The target is a bacterial HigB family toxin of a type II toxin-antitoxin system.

Target sequence: MRVIAKKILRDFWESHADCEQQLKAWFQEANKAEWKNPNEIKQEYPSASILNGNRIVFNIKGNNYRLIVKINYDYQMIWIRFIGTHSEYDKINATEI

Starting minibinder sequence: QKYYEEKQIKKFKKKVFKLIDEMDEADDENLESLLEKLEELLREVEEQAKYYKKDGPYYYKIKILIELLEELIEEAEEEIRREERRQQQ

Backbone model:
């Protein structure tokens, strides 16, 4: 699927080196993937949370980091909405960001 | 006639995906220019959609493309707001 924008991920892992490898691995998997629905994602990432508005929350490096994406399954596109620490995630509204 | 609408939709899709490529590589300097290009393309697609037979197969295809453009515009606008908030810190 097409992931937009890689820059937001790269900027984050350049300032948070401990998640670089897992975030890069997620990015490579997402680019290769052809997910048709949220259940296919949940099968591959059992700890992911399915939210309203075609949003998925991924856990990166255990529970240390949260990645929120919005997915357009018709066009096979993934929008990066948020990447941050668990505490930063607790301060935002995941369904509105 | 059927080739005209099909060719036009293919042309518009190519333009949209080119702008998506630019969005993926955009930095802070380019985001506003990219937003202008997206808005201009949306206006062009909307203008041409007026000539499509309502509820025909090409009408639905061009409406889906309009919806994608609107989503891209929202994403570009949100990224501009995020960058403005970052600069306030």
């Amino acid at each position: 699927m097409r992931v937009i924008a890689k820059k937001i991920l790269r900027d984050f892992w350049e300032s948070h080196a401990d998640c670089e490898q897992q975030l890069k691995a997620w990015f490579q998997e997402a680019n290769k993937a052809e997910w048709k629905n949220p259940n296919e994602i949940k099968q591959e990432y059992p700890s992911a949370s399915i939210l309203n508005g075609n949003r998925i929350v991924f856990n990166i490096k255990g529970n240390n980091y949260r990645l929120i994406v919005k997915i357009n399954y018709d066009y096979q596109m993934i929008w990066i909405r948020f990447i941050g620490t668990h505490s930063e995630y607790d301060k935002i509204n995941a369904t509105e960001i | 006639q059927k080739y005209y609408e099909e060719k036009q939709i293919k042309k518009f899709k190519k333009k949209v995906f080119k702008l998506i490529d630019e969005m993926d590589e955009a930095d802070d300097e380019n985001l506003e220019s990219l937003l202008e290009k997206l808005e201009e393309l949306l206006r062009e697609v909307e203008e041409q959609a007026k000539y499509y037979k309502k509820d025909g197969p090409y009408y639905y295809k061009i409406k889906i493309l309009i919806e994608l453009l609107e989503e891209l515009i929202e994403e570009a606008e949100e990224e501009i707001r995020r960058e403005e908030r970052r600069q306030q810190q």

All structures and binding effects described here are computed predictions, not measurements.

## Candidate 1

The binder receives Phe17Met/Asp24Glu/Asp27Gln/Leu65Asp. In helix 1, Phe17 has no steady target contact, while Asp24 forms a salt bridge with target Arg2 and hydrogen-bonds to the backbone of target Lys6. Loop residue Asp27 grazes target Lys7, and Leu65 in helix 3 grazes target Tyr75.

The model predicts roughly unaltered binding, so the starting design remains the incumbent, the design to beat. The candidate cannot be placed reliably on the target, which leaves the tie unexplained.

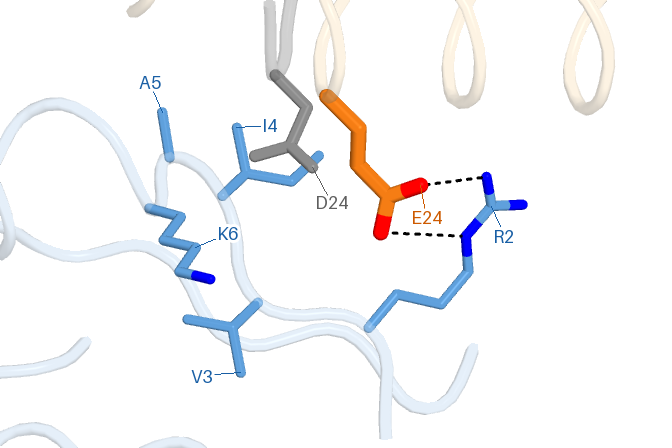
Asp24Glu near target residues Arg2 to Lys6, with the old side chain gray, the new one orange and the target's residues blue. Each close-up shows one of several predicted models, with close polar atoms joined by dashes; the text counts only contacts that most of the models share.

## Candidate 2

Leu68Val shortens a helix 3 side chain that rests against target Tyr75.

The substitution enhances predicted affinity and is carried forward. Val68 now meets target Met77 and Trp79, and the binder shifts: Lys13 and Lys61 reach target Tyr75, and Phe17 reaches target Met77, though some other contacts disappear. The gain probably reflects a better seating of the helices, and need not mean that smaller is better here.

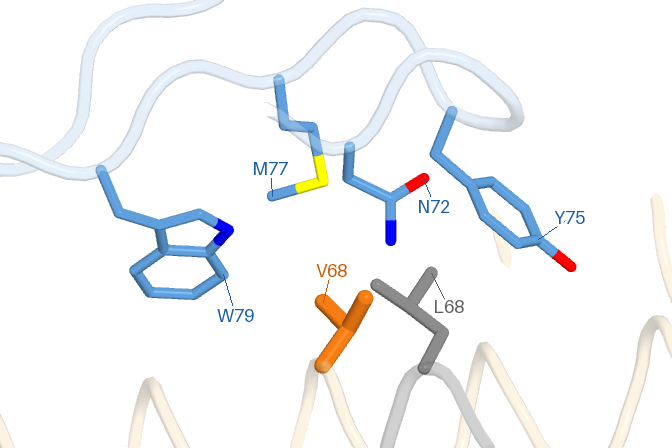
Leu68Val with target Asn72, Tyr75, Met77 and Trp79.

## Candidate 3

Leu65Ala/Val68Glu/Glu75Asp/Glu79Arg alters helix 3. Leu65 touches target Tyr75, Val68 target Met77 and Trp79, and Glu75 target Ala5; Glu79 lies near the like-charged target Asp11.

These mutations are expected to lower affinity sharply and are dropped. No dependable binding arrangement emerges. Placing charged Glu68 against a hydrophobic patch is a plausible cause, although it is not tested alone.

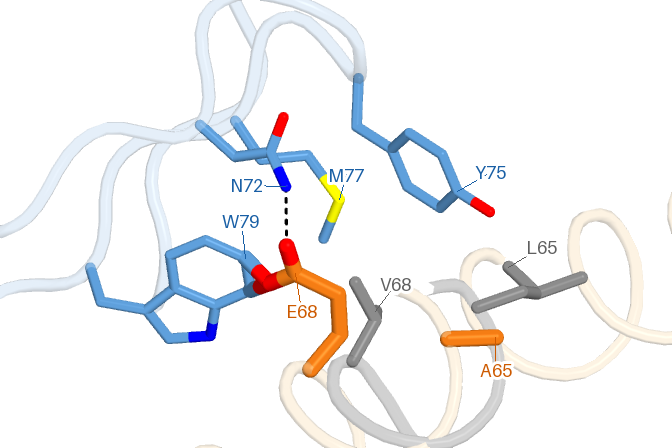
Val68Glu and Leu65Ala with target Tyr75, Met77 and Trp79.

## Candidate 4

Next comes Lys13Leu/Asp24Glu/Leu72Phe. Lys13 in helix 1 lies against target Tyr75, Asp24 here only brushes target Lys6, Lys7 and Arg10, and Leu72 in helix 3 contacts target Ile4 and Trp79.

Modelled binding is impaired, and the incumbent stays. Leu13 and Phe72 keep their predecessors' partners, and Glu24 gains a salt bridge to target Arg2, so the contacts do not explain the loss.

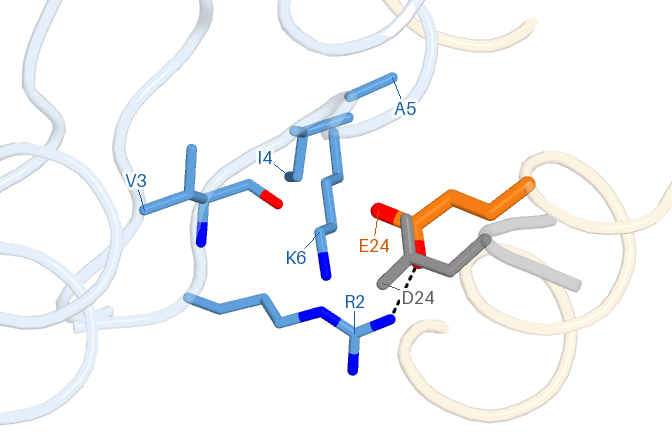
Asp24Glu beside target residues Arg2 to Lys6.

## Candidate 5

Lys13Glu/Phe17Tyr changes two helix 1 residues that touch target Tyr75 and Met77, respectively.

The pair enhances computed affinity, giving a new incumbent. Both contacts survive, while Glu13 adds a hydrogen bond to target Tyr75 and Tyr17 adds one to that residue's backbone. Gaining polar bonds without sacrificing packing likely helps, though the two contributions cannot be separated.

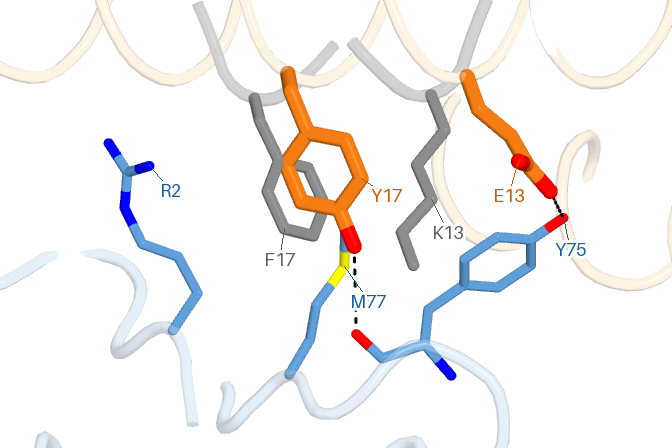
Phe17Tyr and Lys13Glu with target Arg2, Tyr75 and Met77.

## Candidate 6

Asp24His/Leu72Arg replaces an aspartate paired with target Arg2 and a leucine resting on target Ile4 and Trp79.

The change is expected to lower affinity greatly and is not kept. The structure is uncertain, but chemistry suggests two costs: histidine lacks the negative charge that suits arginine, and Arg72 brings charge to a nonpolar surface.

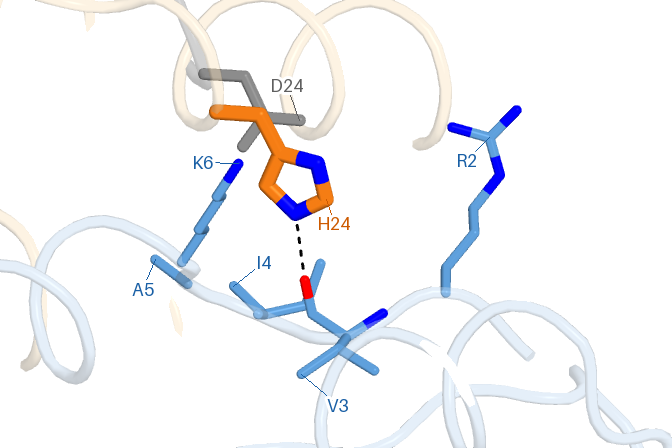
Asp24His beside target residues Arg2 to Lys6.

## Candidate 7

This candidate carries Glu13His/Asp24Glu/Ile64Leu/Leu72Lys. Glu13 and helix 3's Ile64 both contact target Tyr75, Asp24 pairs with target Arg2, and Leu72 covers target Ile4 and Trp79.

The model reports severely impaired binding, so the incumbent holds. There is no trustworthy complex to inspect. A positive charge at binder position 72 is again a suspect, though other mutations accompany it both times.

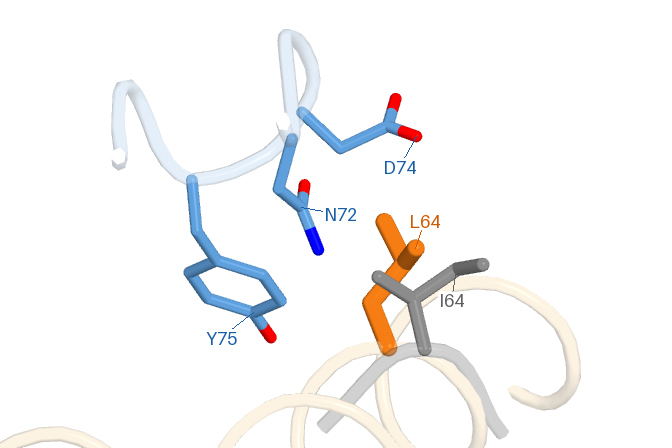
Ile64Leu, laid onto the earlier design's pose, with target Asn72, Asp74 and Tyr75.

## Candidate 8

Tyr60Ala/Lys61Asp/Lys63Met/Leu65Val affects the early part of helix 3. Tyr60 hydrogen-bonds to target Asp74, Lys61 and Leu65 touch target Tyr75, and Lys63 has no regular target partner.

The substitutions greatly reduce predicted affinity and are discarded. The binder's placement is unresolved. Losing Tyr60's hydrogen bond and adding an acid in the vicinity of target Asp74 could both contribute.

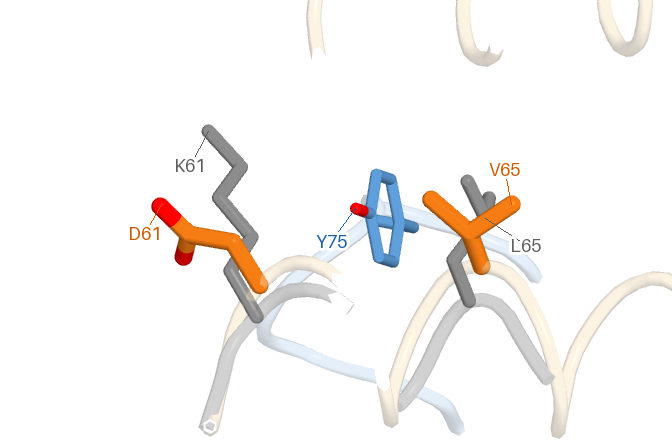
Lys61Asp and Leu65Val, laid onto the earlier design's pose, with target Tyr75.

## Candidate 9

Lys63Met/Glu75Met/Glu79Leu replaces three charged residues in helix 3. Lys63 makes no lasting target contact, Glu75 touches target Ala5, and Glu79 touches target Lys7.

The set is expected to raise affinity greatly, and all three mutations enter the incumbent. Met75 packs against target Ile4, Ala5 and Ile8, and Leu79 against the latter two, while Met63 stays unengaged. Binder Glu74 gains a salt bridge to target Arg81, although backbone hydrogen bonds with target Tyr75 are lost. Nonpolar side chains probably suit this greasy patch better than glutamates, which are costly to remove from water.

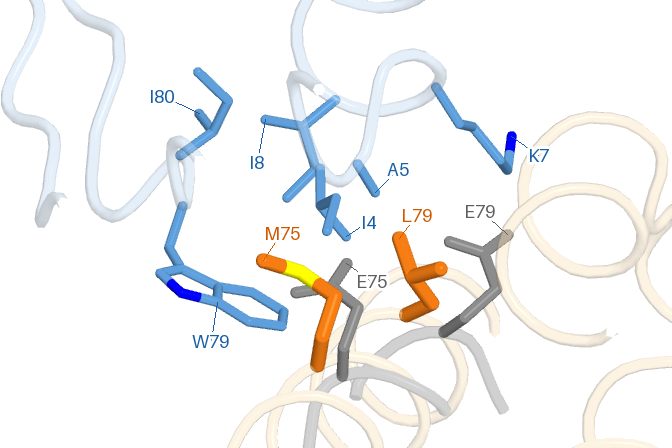
Glu75Met and Glu79Leu with target Ile4, Ala5, Lys7 and Ile8.

## Candidate 10

Asp24Glu/Ile64Lys lengthens the acid paired with target Arg2 and replaces an isoleucine lying on target Tyr75.

Computed binding is impaired, and neither mutation is kept. The binder shifts: Lys64 forms a salt bridge with target Asp74, but Glu24 touches target Arg2 without one, and Glu13 leaves target Tyr75. The new charge pair may not repay what helix 1 gives up.

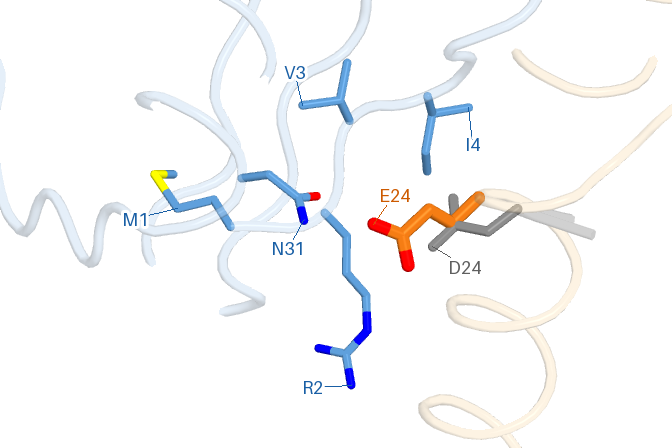
Asp24Glu, with the old binder laid onto the new pose, near target Met1 to Ile4 and Asn31.

## Candidate 11

Ile20Glu changes a single helix 1 residue that sits against target Arg2 and Ile4.

The substitution sharply reduces predicted affinity and is rejected. Glu20 keeps both neighbours and even forms a salt bridge with target Arg2, but Glu13 loses target Tyr75 and Tyr17 loses target Met77. This position appears to need a hydrophobic side chain, for which an added salt bridge is no substitute.

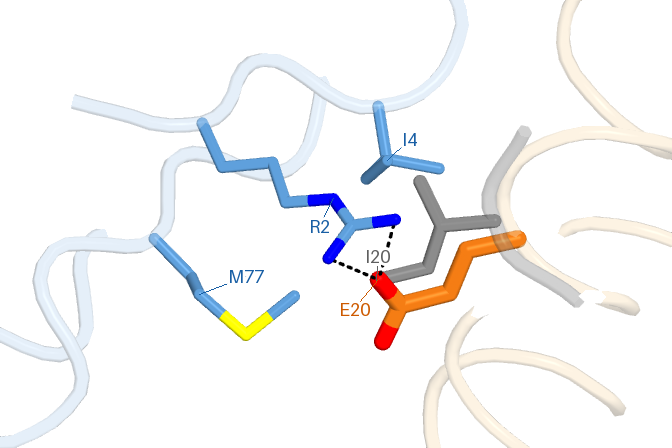
Ile20Glu with target Arg2, Ile4 and Met77.

## Candidate 12

Ile64Lys/Glu78Leu lies within helix 3, where Ile64 contacts target Tyr75 and Glu78 has no consistent target partner.

The pair is expected to leave affinity about intact, so the incumbent remains. Lys64 pairs with target Asp74, and Leu78 reaches target Arg81. Losses elsewhere, including Val68's contact with target Trp79, may offset these gains.

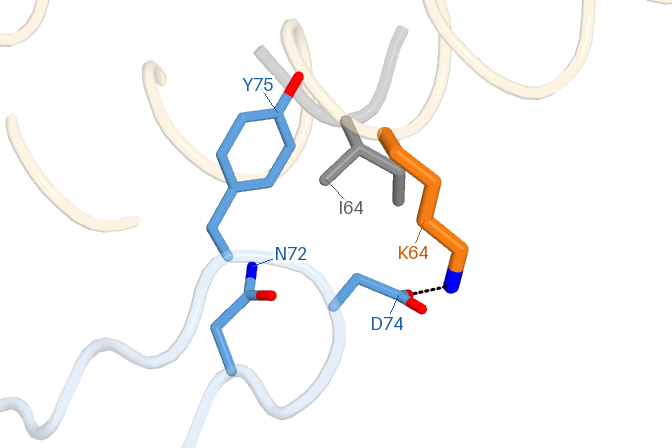
Ile64Lys with target Asn72, Asp74 and Tyr75.

## Candidate 13

The mutations are Tyr60Phe/Ile64Lys/Glu74Tyr/Leu79Lys. Along helix 3, Tyr60 hydrogen-bonds to target Asp74, Ile64 touches target Tyr75, Glu74 pairs with target Arg81, and Leu79 covers target Ala5 and Ile8.

The model predicts much weaker binding, and the set is dropped. Lys64 touches target Asp74 and Tyr75. Phe60 and Tyr74 keep their neighbours but lose their polar bonds, and Lys79 disengages. Binder Met75 and Arg82 also leave target Ile8, so uncovering that patch is probably part of the cost.

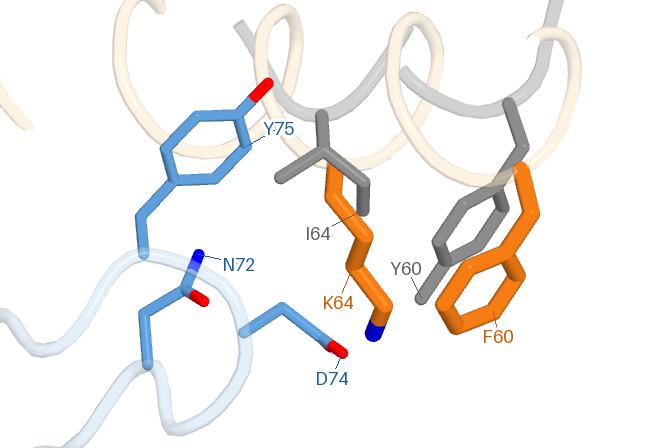
Ile64Lys and Tyr60Phe with target Asn72, Asp74 and Tyr75.

## Candidate 14

Glu13Lys/Asp24Glu/Leu65Phe changes two neighbours of target Tyr75, Glu13 and Leu65, and the aspartate paired with target Arg2.

The substitutions reduce modelled affinity, leaving the incumbent in place. Glu24 retains the salt bridge and touches target Ile4, but neither Lys13 nor Phe65 holds a steady contact. A looser grip on target Tyr75 is a likely explanation.

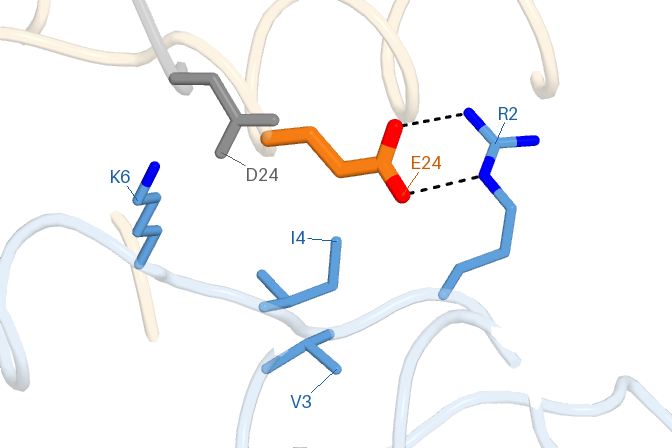
Asp24Glu with target Arg2, Val3, Ile4 and Lys6.

## Candidate 15

Here the binder takes Glu13Asp/Asp24Ser/Leu79Pro/Arg82Ile. Glu13 hydrogen-bonds to target Tyr75, Asp24 pairs with target Arg2, Leu79 touches target Ala5 and Ile8, and Arg82, late in helix 3, also meets target Ile8.

Affinity is expected to fall steeply, and nothing is kept. The model settles on no reliable complex. Proline may distort helix 3, and serine cannot form a salt bridge, but neither effect is isolated.

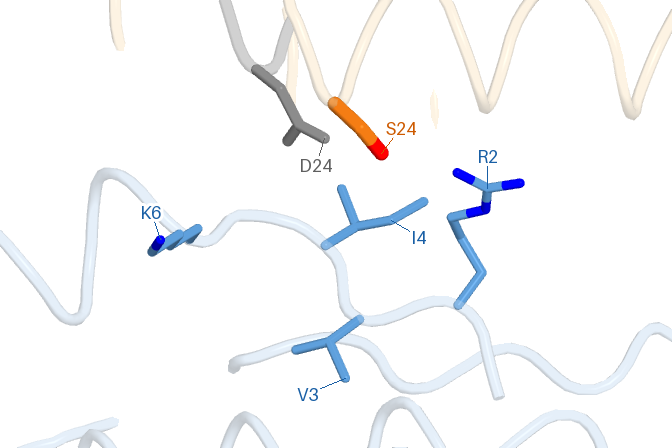
Asp24Ser with target Arg2, Val3, Ile4 and Lys6.

## Candidate 16

Glu29Lys reverses the charge of a helix 2 residue with no stable target contact.

Predicted binding is essentially unaltered, and the incumbent stays. Lys29 finds no partner either, suggesting that charge matters little at this site away from the interface.

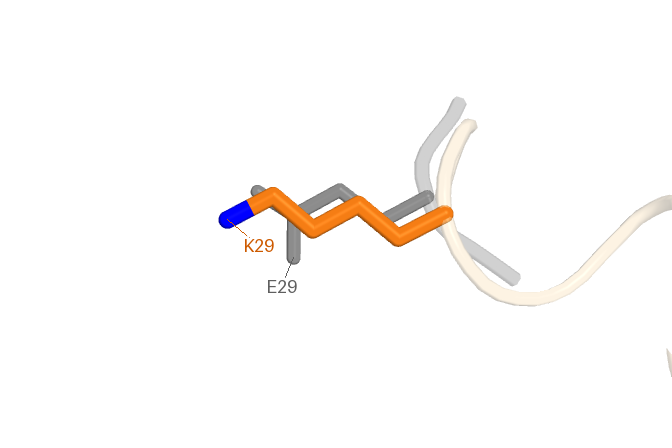
Glu29Lys, with no target residue close enough to be drawn.

## Candidate 17

Asn30Asp/Leu38Val/Val68Phe/Glu78Leu spans helices 2 and 3. Of the old residues, only Val68 steadily contacts the target, at Tyr75, Met77 and Trp79.

The substitutions enhance predicted affinity, and all four are carried forward. Phe68 keeps those three partners, Leu78 rests on target Arg81, and Asp30 and Val38 remain off the interface. The larger ring may fill the aromatic and methionine patch more fully. Glu78Leu's presence in the neutral candidate 12 is consistent with that reading, but no one mutation can claim the gain.

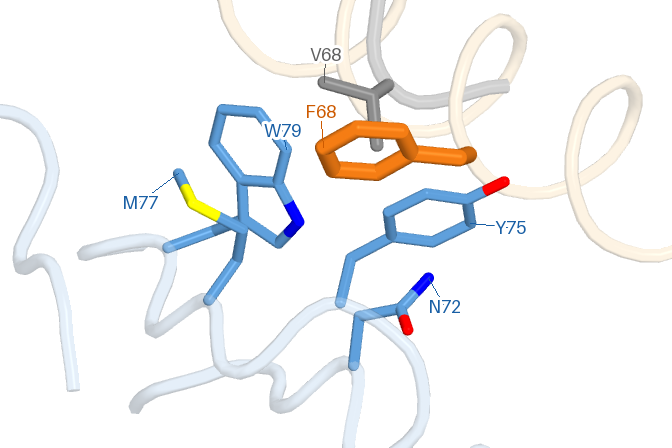
Val68Phe with target Asn72, Tyr75, Met77 and Trp79.

## Candidate 18

In Lys10Arg/Lys14Arg/Ile64Lys/Arg85Ala, Ile64 touches target Asp74 and Tyr75. The two helix 1 lysines and helix 3's Arg85 have no persistent target contacts.

The set is expected to leave affinity much as it is and is not adopted. Lys64 trades contact with target Tyr75 for a salt bridge to target Asp74, apparently an even exchange. The other new residues stay unengaged, while binder Arg82 and Arg86 lose contacts with target Asp11.

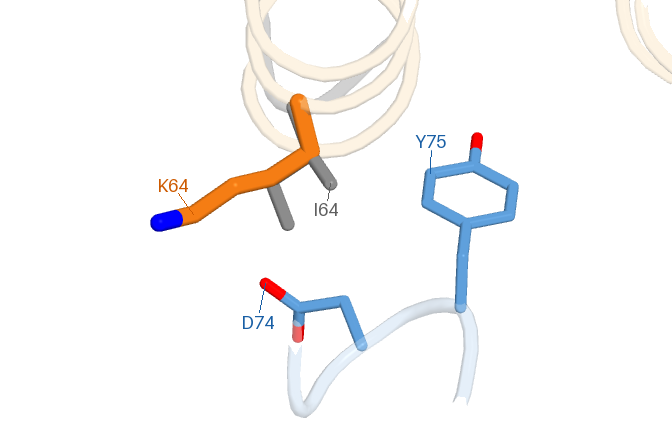
Ile64Lys with target Asp74 and Tyr75.

## Candidate 19

Asp21Asn/Tyr51Gly/Ile64Lys changes one residue in each helix. Asp21 forms a salt bridge with target Arg2, Tyr51 is off the interface, and Ile64 touches target Asp74 and Tyr75.

Modelled binding is about the same, so the incumbent stands. Asn21 hydrogen-bonds to target Arg2, Gly51 makes no steady contact, and Lys64 again pairs with target Asp74. A neutral hydrogen bond may be enough at binder position 21.

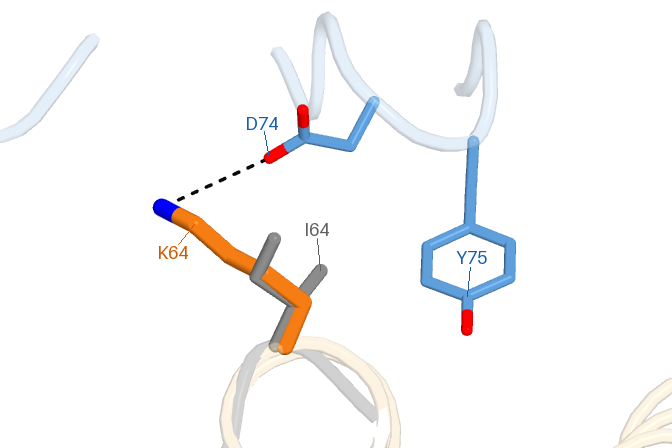
Ile64Lys beside target Asp74 and Tyr75.

## The final design

Candidate 17 is the best overall, with predicted binding far better than the start and a confidently modelled interface. Relative to the start, it carries Lys13Glu/Phe17Tyr/Asn30Asp/Leu38Val/Lys63Met/Leu68Phe/Glu75Met/Glu78Leu/Glu79Leu.

Final sequence: QKYYEEKQIKKFEKKVYKLIDEMDEADDEDLESLLEKVEELLREVEEQAKYYKKDGPYYYKIMILIEFLEELIEMAELLIRREERRQQQ

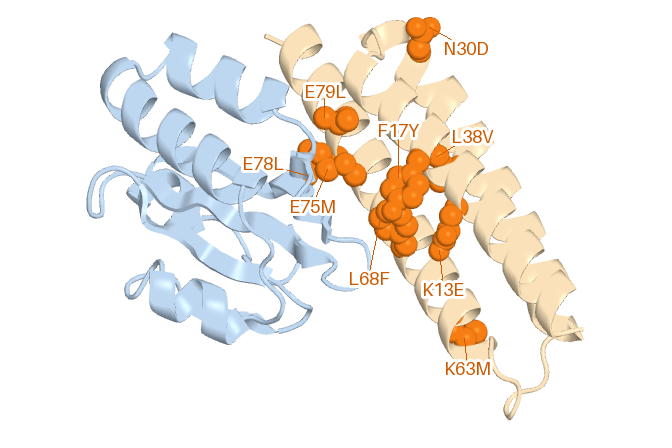
The final complex, with the target pale blue, the binder pale orange and side chains that differ from the start as orange spheres.

The predictions favor a hydrophobic face built from helices 1 and 3. Binder Ile20, Phe68 and Leu72 together cover target Ile4, Tyr75, Met77 and Trp79, while Met75 and Leu79 extend the cover toward target Ile8 and Leu78 rests on target Arg81. At binder position 68, both valine and phenylalanine appear in improved designs, so nonpolar fit seems to matter more than size alone.

Around this face, the predictions favor matched polar partners: Glu13 for target Tyr75, Asp21 and Asp24 for target Arg2, Glu71 for target Asn72 and Trp79, Glu74 for target Lys70, and Arg82 and Arg86 for target Asp11. Binder position 64 appears to accept either isoleucine or lysine.

They disfavor charge within the hydrophobic face, most clearly glutamate at binder position 20 and, on the evidence of combined mutations, charged residues at 68, 72 and 79. Proline in helix 3 is also suspect, and no candidate that replaces Asp24 or Leu65 improves predicted binding, although neither is changed alone. Above all, the predictions favor preserving the nonpolar packing over adding another salt bridge.